A phenylalanine on a helix of this target offers a flat, greasy face beside a loop, and much of the story below is told around it. The target is an RsaL-like protein with a helix-turn-helix domain, from bacteria; the stretch shown may be one domain of it. The binder is a nanobody.

Target sequence: MGKSMGGKSPKLICRTGQEARELRHKFGLNQVDFWGQIEVTQSGGSRYESGRRMPDQVTLLLHLAYGTERQANMLLAHLRQREE

Starting binder sequence: DVQLVESGGGLVQPGGSLRLSCAASGRTLSDYSMGWFRQAPGKEREFVVAIQASGKTSDAVSLEGRFTISRDNAKNTVYLQINSLRPEDTAVYYCASTDLVLLKLLKKPGAYDYWGQGTLVTVSS

Computed backbone of the complex, before any changes:
């Protein structure tokens, strides 16, 4: 519901640094362990959590690493089926 | 509606063995990750062992391999085999389920969205 006309992109699990911080706290992970999973430094992750805008690539990696199997597979299929 | 029901707890002597069961409804366990946790009085809930949807298992190193998880897909049930029981194994044992798969998450209680009521294991001192 409320989807764009294209409707192809899955809704990402973390679109903001605040959402990423909330997810990290839910899992009880420190910044090094959480952000290191996707090759982001602790300092880079800290800046995202403090309000620096996350690049689209970071939001995609968080989805693939921390999402459910279904969420990750849907994103992977979307990325593989794009023709642009 | 997802429900997880543990059974098989009881009083055992040191050195003994016990098999706990966790029967599930509302979720096909072969498609999910399952974990066993335990909580002794006055302590935080502690990771014991998990099985990923793939069937790969991972246990807490501190438990020295005495705890083994297995799954019977036909019965939609996971088991915890506990061997060489020690008094420090006395705890309430919980099974839990999640659709997450990342190993570092499966060791964290916060990753699990469904929990059983727990079953008490008492090892006589």
């Amino acid at each position: 519901m409320g989807k764009s006309m294209g409707g192809k992109s899955p809704k990402l699990i973390c679109r903001t640094g605040q959402e990423a911080r909330e997810l990290r706290h839910k899992f009880g992970l420190n910044q090094v362990d959480f952000w290191g999973q996707i090759e982001v430094t602790q300092s880079g992750g800290s800046r995202y959590e403090s309000g620096r805008r996350m690049p689209d690539q970071v939001t995609l990696l968080l989805h693939l690493a921390y999402g459910t199997e279904r969420q990750a597979n849907m994103l992977l299929a979307h990325l593989r089926q794009r023709e642009e | 509606d997802v429900q997880l029901v543990e059974s098989g707890g009881g009083l055992v002597q040191p050195g003994g063995s016990l098999r706990l069961s966790c029967a599930a409804s509302g979720r096909t366990l072969s498609d999910y990750s399952m974990g066993w946790f335990r909580q002794a009085p006055g302590k935080e809930r502690e990771f014991v062992v998990a099985i990923q949807a793939s069937g790969k298992t991972s246990d807490a190193v501190s438990l020295e391999g005495r705890f083994t998880i297995s799954r019977d897909n036909a019965k939609n049930t996971v088991y915890l085999q506990i061997n060489s029981l020690r008094p420090e194994d006395t705890a309430v044992y919980y099974c839990a389920s999640t659709d997450l798969v990342l190993l570092k998450l499966l060791k964290k209680p916060g990753a699990y969205d469904y929990w059983g009521q727990g079953t008490l294991v008492t090892v006589s001192s």

Numbers simply count along each chain as shown, not by an antibody scheme. Nothing here was measured: the structures and the verdicts on binding are all computed predictions.

That phenylalanine is the target's Phe27. In the starting model, the binder's third CDR loop does the work. Its Leu100 and Leu105 lean on Phe27, with Leu100 also against the target's Thr68 and Leu105 against Tyr66. Leu102 rests on Gln37 and Tyr66, while Lys104 hydrogen-bonds to Gln37 and to the backbone of Asp33. Asp99 sits against Thr68 and shares a backbone-to-backbone hydrogen bond with Glu69. Each candidate below changes the best design so far, called the working design.

## L105Y

The binder's Leu105, in the third CDR loop, packs against the target's Phe27 and Tyr66. Could I trouble you to assess whether L105Y makes this a better or a worse binder?

A worse binder, the prediction says, so the working design stays as it was. The model finds no dependable position for Tyr105. Tyrosine is bulkier than leucine and carries a polar hydroxyl, which may suit this greasy spot poorly.

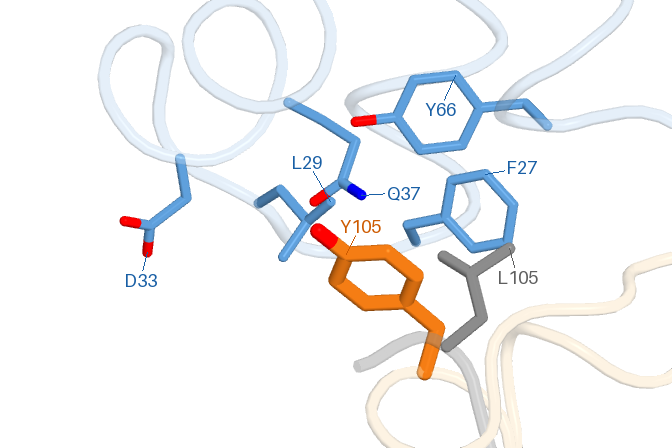
Close-up of L105Y with the target's Phe27, Leu29, Asp33, Gln37 and Tyr66; old side chain gray, new one orange, target residues blue. In every panel, a dashed line is a polar contact in that particular model; the text goes by what most predictions agree on, which may be fewer bonds.

## V101G

Val101, in the same binder loop, only grazes the target's Glu69. Does V101G tend to improve or spoil predicted binding?

It tends to improve it, and the change is carried forward. Gly101 makes only slight contact with the target's Gly67 and Glu69, but the binder's Ser33 now hydrogen-bonds to Glu69 and its Ala53 packs there too. Losing the side chain's bulk probably lets the neighbors settle closer.

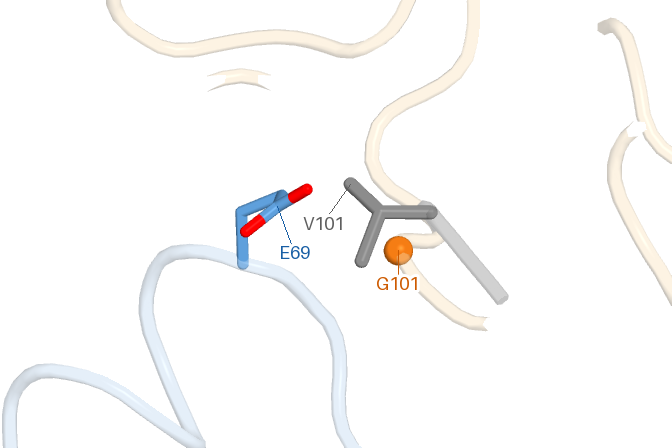
Close-up of V101G with the target's Glu69.

## D99S, L100I, L102F and K104V

Four changes arrive together in the third CDR loop. Asp99 touches the target's Thr68 and pairs backbone to backbone with Glu69; Leu100 packs on Phe27; Leu102 on Gln37 and Tyr66. Lys104 packs on Leu29 and hydrogen-bonds to Gln37 and the backbone of Asp33. Is this candidate a predicted improvement or a regression over the working design?

A regression, and a large one; the working design stands. None of the four new residues gets a trustworthy placement. K104V does remove a charged, hydrogen-bonding side chain, but the group can't tell us which change does the harm.

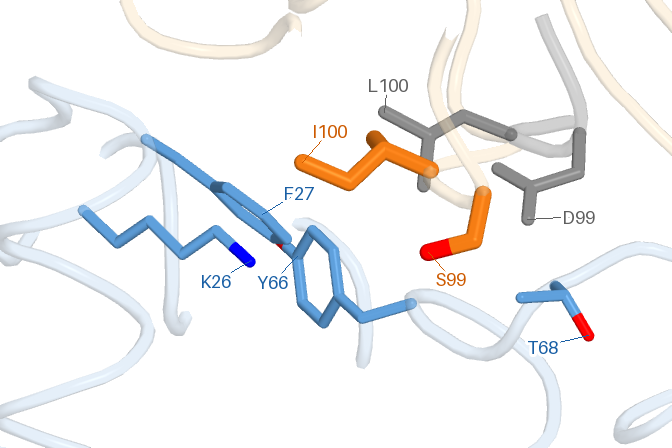
Close-up of D99S and L100I with the target's Lys26, Phe27, Tyr66 and Thr68.

## L105I

Back to the binder's Leu105, which in the working design packs on the target's Phe27. Which way does predicted affinity move with L105I?

Downward, so the change is dropped. Ile105 keeps Phe27 and adds Tyr66, and the binder's Leu100 picks up Thr68, but Ser33 loses its hydrogen bond to Glu69. Isoleucine matches leucine in size and greasiness, so its different branching may be what counts. The contacts alone don't settle it.

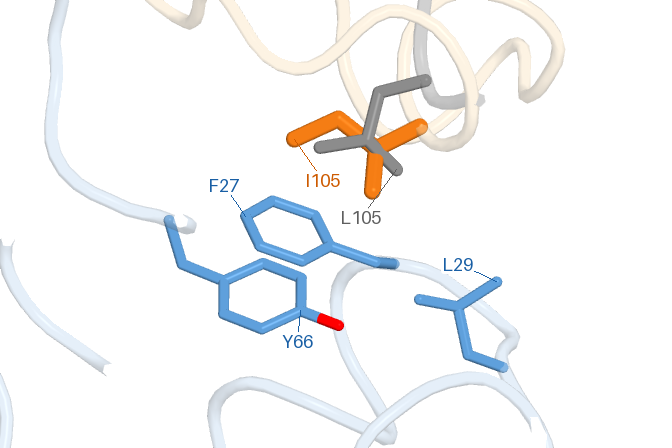
Close-up of L105I with the target's Phe27, Leu29 and Tyr66.

## L102M

The binder's Leu102 packs on the target's Gln37 and Tyr66. Would L102M give a better or a worse binder, as predicted?

A worse one, and the working design is unchanged. Met102 holds both old contacts and adds Ala65, so the contact picture doesn't explain the loss. It is a useful caution: more contacts need not mean a better prediction.

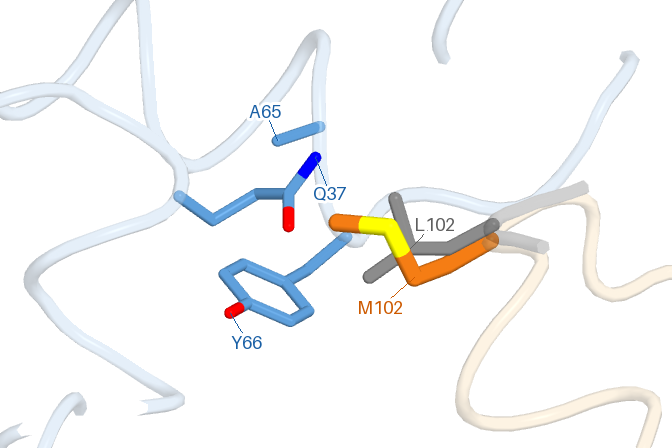
Close-up of L102M with the target's Gln37, Ala65 and Tyr66.

## K108R

Lys108, late in the third CDR loop, lightly brushes the target's Phe27, Gly28 and Leu29. Does K108R tend to improve or spoil predicted binding?

It seems to do neither, and the working design keeps its lysine. The Arg108 side chain gains hydrogen bonds to the backbone of Phe27 and Gly28, yet the prediction barely responds. Both residues carry a positive charge, which may be why they score alike here.

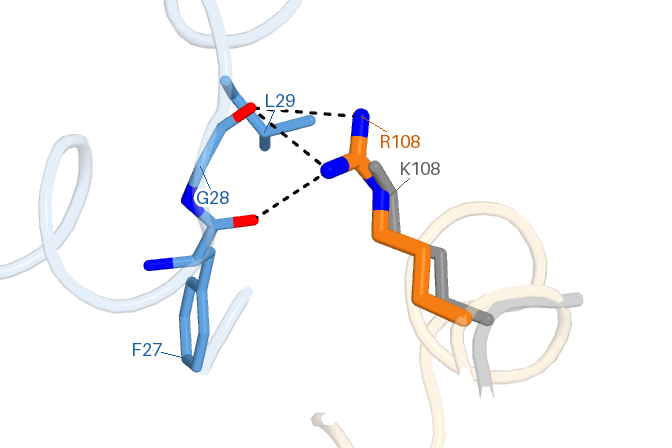
Close-up of K108R with the target's Phe27, Gly28 and Leu29.

## D99N, G101A, L105V and K108D

Another group of four. The binder's Asp99 has its Thr68 contact and its backbone pairing with Glu69; Gly101 skims Gly67 and Glu69; Leu105 packs on Phe27; Lys108 brushes Phe27, Gly28 and Leu29. In predicted binding, is this an improvement or a regression?

A regression, again a large one, and nothing is carried forward. The model can't place any of the new residues with confidence. K108D reverses a charge and L105V shortens a greasy side chain; either might hurt, but the blame can't be divided.

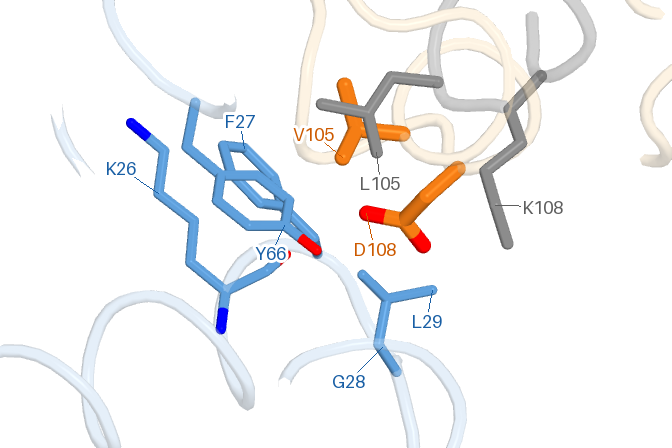
Close-up of L105V and K108D with the target's Lys26, Phe27, Gly28, Leu29 and Tyr66.

## Q52A

Now the second CDR loop, where the binder's Gln52 sits at the edge of the target's Glu69. Which direction does predicted affinity take with Q52A?

Downward, and the working design holds. Ala52 has no lasting contact, and Ser33 loses its hydrogen bond to Glu69. Meanwhile Leu100 gains packing on Thr68, Lys104 on Gln37 and Leu105 on Tyr66, which evidently doesn't compensate. Perhaps a polar side chain is useful near the charged Glu69.

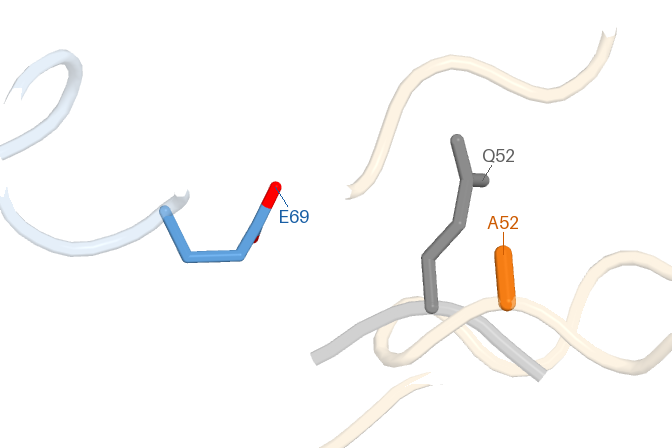
Close-up of Q52A with the target's Glu69.

## L100Y

The binder's Leu100 packs on the target's Phe27. Could you judge whether L100Y makes a better or a worse binder, by prediction?

A better binder, and Tyr100 joins the working design. It packs on Phe27, Tyr66, Gly67 and Thr68 and hydrogen-bonds to Lys26. Gly101 gains a backbone hydrogen bond to Glu69, Leu105 regains Tyr66, and Ala111 reaches Phe27. The Glu69 contacts of Ser33 and Ala53 disappear. A larger, aromatic side chain can cover more of this surface, which likely outweighs those losses.

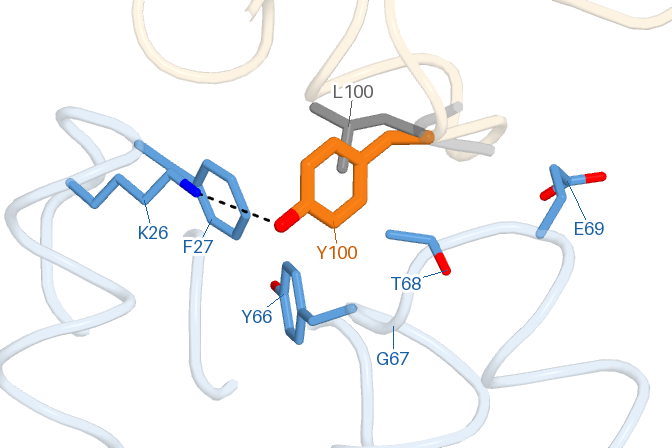
Close-up of L100Y with the target's Lys26, Phe27, Tyr66, Gly67, Thr68 and Glu69.

## L102N, K104L and K108R

Three changes at once. The binder's Leu102 packs on the target's Gln37 and Tyr66. Lys104 packs on Gln37 and hydrogen-bonds to it and to the backbone of Asp33. Lys108 packs on Leu29. Does the trio tend to improve or spoil predicted binding?

It tends to improve it, and all three are kept. Asn102's side chain hydrogen-bonds to the backbone of Ala65, Leu104 packs on Leu29 and Gln37, and Arg108 holds Leu29 while hydrogen-bonding to the backbone of Phe27 and Gly28. K108R alone made little difference earlier, in a different background, so the gain may lean on the other two, though nothing separates them.

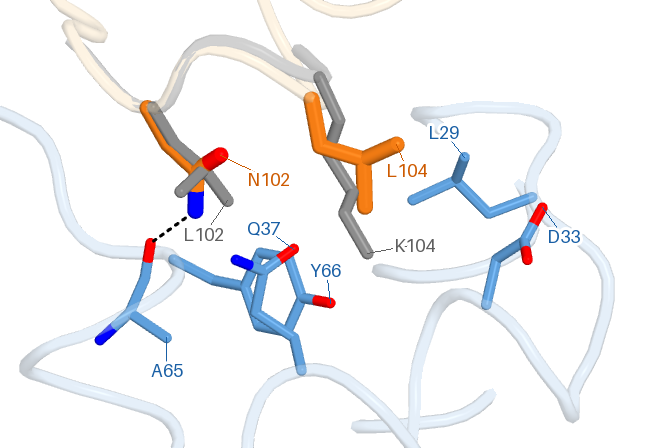
Close-up of L102N and K104L with the target's Leu29, Asp33, Gln37, Ala65 and Tyr66.

## G101H

The binder's Gly101 makes a backbone hydrogen bond to the target's Glu69. Is G101H a predicted improvement or a regression over the working design?

A regression, and a large one, so glycine stays. His101 packs on Glu69, but the backbone hydrogen bond is gone. The likely trouble is bulk at a position where glycine has none.

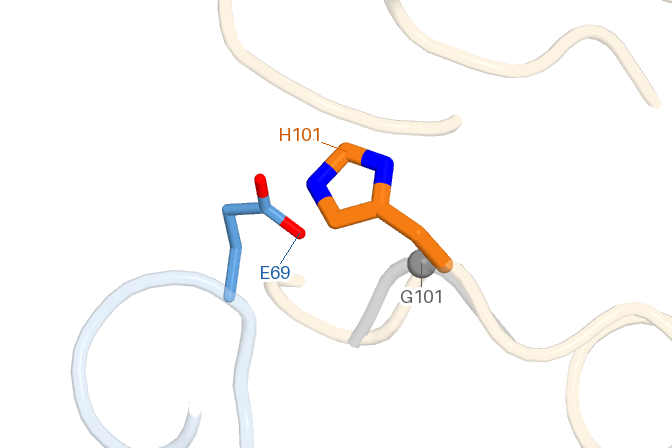
Close-up of G101H with the target's Glu69.

## Y100L, N102W, L105W and G110Q

In the binder, Tyr100 packs on the target's Phe27, Tyr66, Gly67 and Thr68; Asn102 hydrogen-bonds to the backbone of Ala65; Leu105 packs on Phe27 and Tyr66; Gly110 just meets Lys26 and Phe27. Which way does predicted affinity go when all four change?

Sharply downward, and the working design is untouched. No new residue finds a reliable position. Two tryptophans add a great deal of bulk, perhaps too much, but the four effects can't be pulled apart.

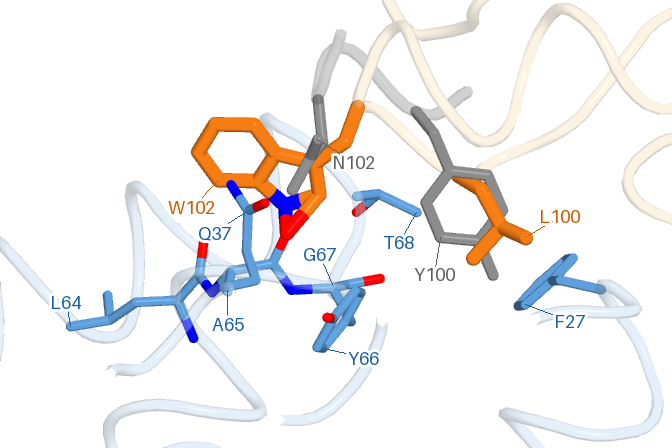
Close-up of Y100L and N102W with the target's Phe27, Gln37, Leu64, Ala65, Tyr66, Gly67 and Thr68.

## A53T, T98S, L103M and G110Q

The binder's Ala53, in the second CDR loop, and Thr98 and Leu103, in the third, have no lasting target contact. Gly110 lightly meets Lys26 and Phe27. Together, do these changes predict a better or a worse binder?

A better one, and all four are carried forward. Gln110 now packs on Phe27 and Thr53 grazes Glu69, while Ser98 and Met103 still touch nothing steadily. Asn102 also gains Tyr66, and Arg108 gains Phe27. Gln110's longer side chain plausibly helps, but the credit belongs to the group.

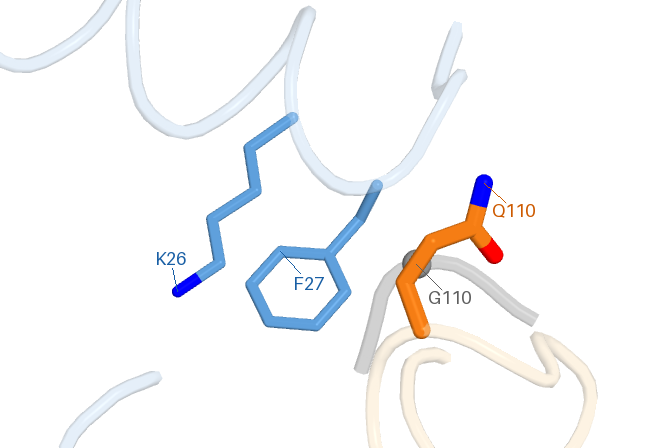
Close-up of G110Q with the target's Lys26 and Phe27.

## R108L

The binder's Arg108 packs on the target's Phe27 and Leu29. Does R108L tend to improve or spoil predicted binding?

It tends to spoil it, so arginine remains. Leu108 keeps both contacts, but Asn102 loses Tyr66 and Ala111 loses Phe27. The missing positive charge may matter, though the contacts don't show how.

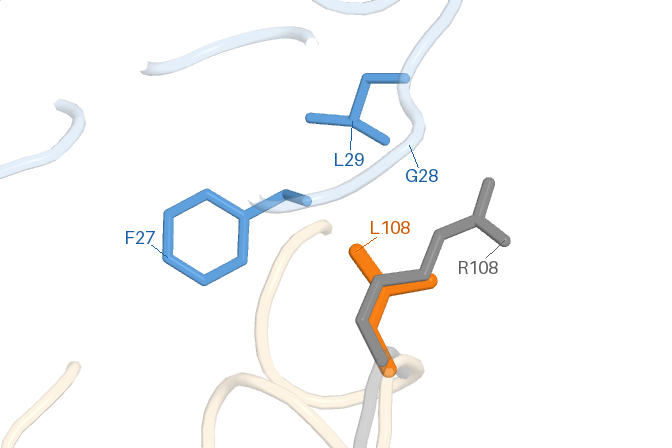
Close-up of R108L with the target's Phe27, Gly28 and Leu29.

## G101K

The binder's Gly101 now only skims the target's Glu69. A lysine there would bring a positive charge toward a negative one. Is G101K a predicted improvement or a regression?

A regression, by a wide margin, and the working design stays put. Lys101 does pack on Glu69, yet the attraction of opposite charges doesn't rescue it. Side-chain bulk again looks like the likelier problem.

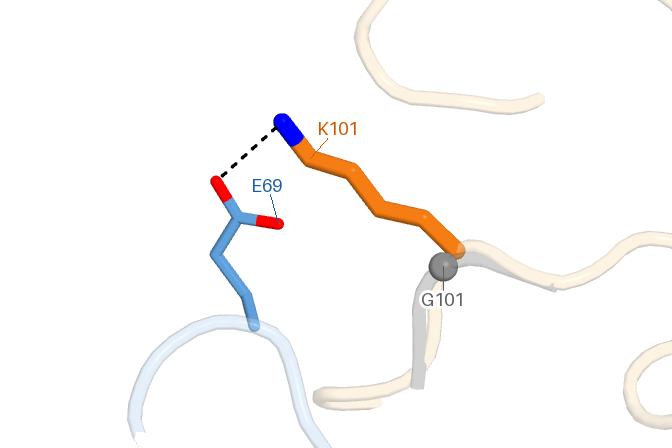
Close-up of G101K with the target's Glu69.

## D99P

The binder's Asp99 packs on the target's Thr68 and pairs backbone to backbone with Glu69. Which direction does predicted affinity move with D99P?

Nowhere much; it stays about level, and aspartate is kept. Pro99 preserves both contacts, and Thr53 gains a hydrogen bond to Glu69. The aspartate's charge therefore seems to matter little here.

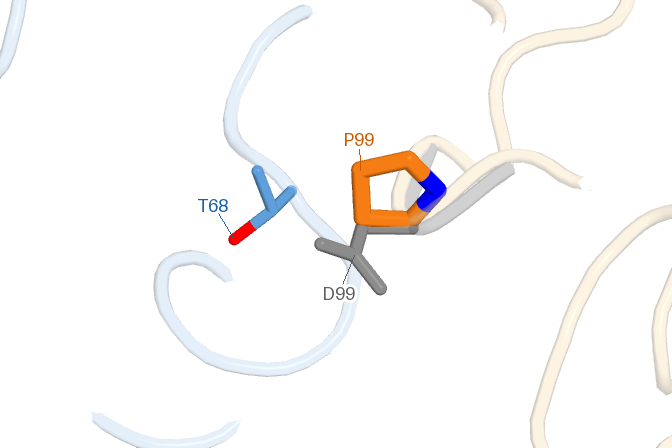
Close-up of D99P with the target's Thr68.

## D99G, G101P and R108K

The binder's Asp99 has the same two contacts, Gly101 skims the target's Glu69, and Arg108 packs on Phe27 and Leu29. Would changing all three make a better or a worse binder, as modelled?

A worse binder, and none of the three is adopted. Gly99 keeps the backbone hydrogen bond but not Thr68. Pro101 packs on Thr68 and Glu69, while Lys108 keeps only Phe27. Leu104 loses Leu29 and Ala111 loses Phe27. Less greasy contact may contribute, but no single change can be blamed.

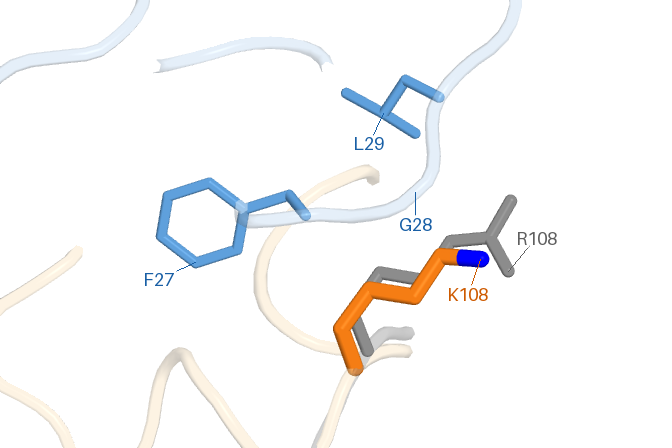
Close-up of R108K with the target's Phe27, Gly28 and Leu29.

## L104D

The binder's Leu104 packs on the target's Leu29, Asp33 and Gln37. Does L104D tend to improve or spoil predicted binding?

It tends to spoil it, and leucine stays. Asp104 has only a faint touch on Gln37 left. A negative side chain near the target's own Asp33 is probably unwelcome.

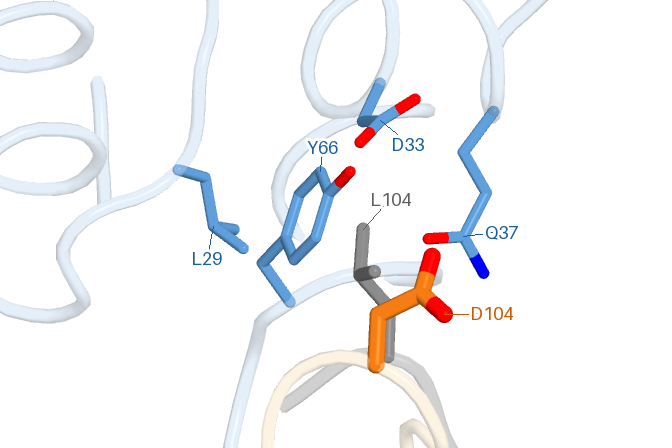
Close-up of L104D with the target's Leu29, Asp33, Gln37 and Tyr66.

## G101H, N102G and L105F

The binder's Gly101 skims the target's Glu69. Asn102 packs on Tyr66 and hydrogen-bonds to Gln37 and the backbone of Ala65. Leu105 packs on Phe27 and Tyr66. Is the triple change a predicted improvement or a regression over the working design?

A regression, and a large one; the working design stands. None of the new residues is placed with confidence. G101H was already a heavy loss by itself in an earlier background, so it may account for much of this, but the other two can't be cleared.

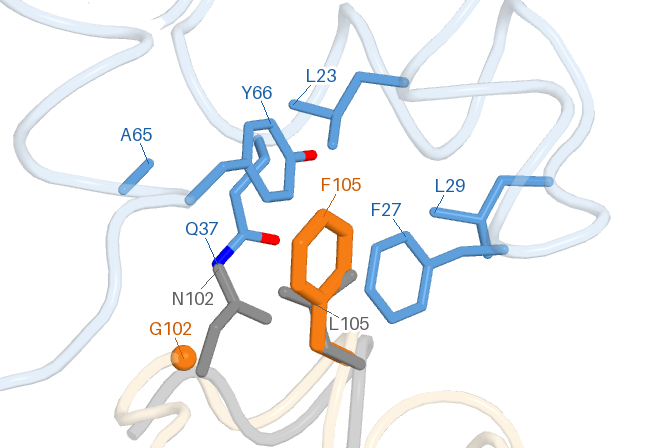
Close-up of N102G and L105F with the target's Leu23, Phe27, Leu29, Gln37, Ala65 and Tyr66.

## The design that comes out ahead

The best design overall is the one that took on A53T, T98S, L103M and G110Q, on top of V101G, L100Y, L102N, K104L and K108R. It is predicted to bind far better than the start, with a confidently modelled interface. Whether it really binds is unknown.

Final binder sequence: DVQLVESGGGLVQPGGSLRLSCAASGRTLSDYSMGWFRQAPGKEREFVVAIQTSGKTSDAVSLEGRFTISRDNAKNTVYLQINSLRPEDTAVYYCASSDYGNMLLLKRPQAYDYWGQGTLVTVSS

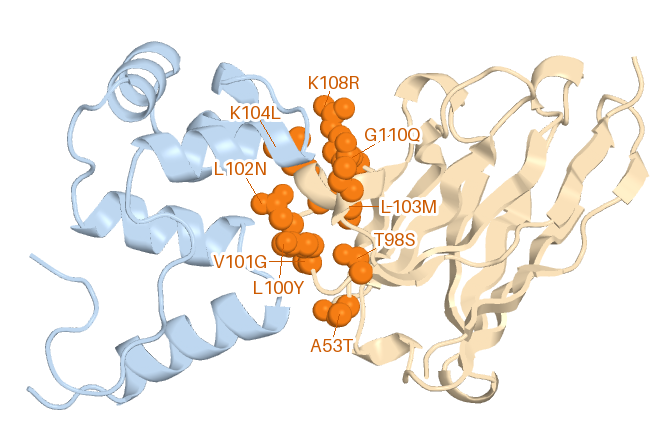
The whole final complex, target pale blue and binder pale orange, with side chains that differ from the start as orange spheres.

## What this target wants from a binder

The predictions favor a third CDR loop that covers the target's Phe27 and reaches out to its neighbors. At binder position 105, keep leucine: tyrosine and isoleucine each lose alone, and valine, tryptophan and phenylalanine appear only in losing groups. At 100, a tyrosine is favored over leucine, with its broad aromatic side chain against Phe27, Gly67 and Thr68.

Position 101 wants glycine. It beats valine, while histidine and lysine are each heavily penalized even though both touch Glu69. Alanine and proline fare no better, though only in company. Avoid bulk here, however tempting the nearby charge.

At 102, asparagine can hydrogen-bond to Gln37 and the backbone of Ala65; at 104, leucine packs on Leu29, Asp33 and Gln37. Both came in with a winning trio, so their separate shares are unknown. Aspartate at 104 is a clear thing to avoid.

At 108, the predictions lean toward a positive charge. Arginine and lysine were level in the one direct comparison, and leucine was worse. At 99, the backbone link to Glu69 looks more important than the side chain, since proline matches aspartate. Glutamine at 52 is favored over alanine. Glutamine at 110 packs on Phe27, but it has been in both a winning and a losing group, so treat it as promising, not proven.

Finally, don't count contacts and stop there. Several changes kept or gained contacts and were still predicted to bind worse.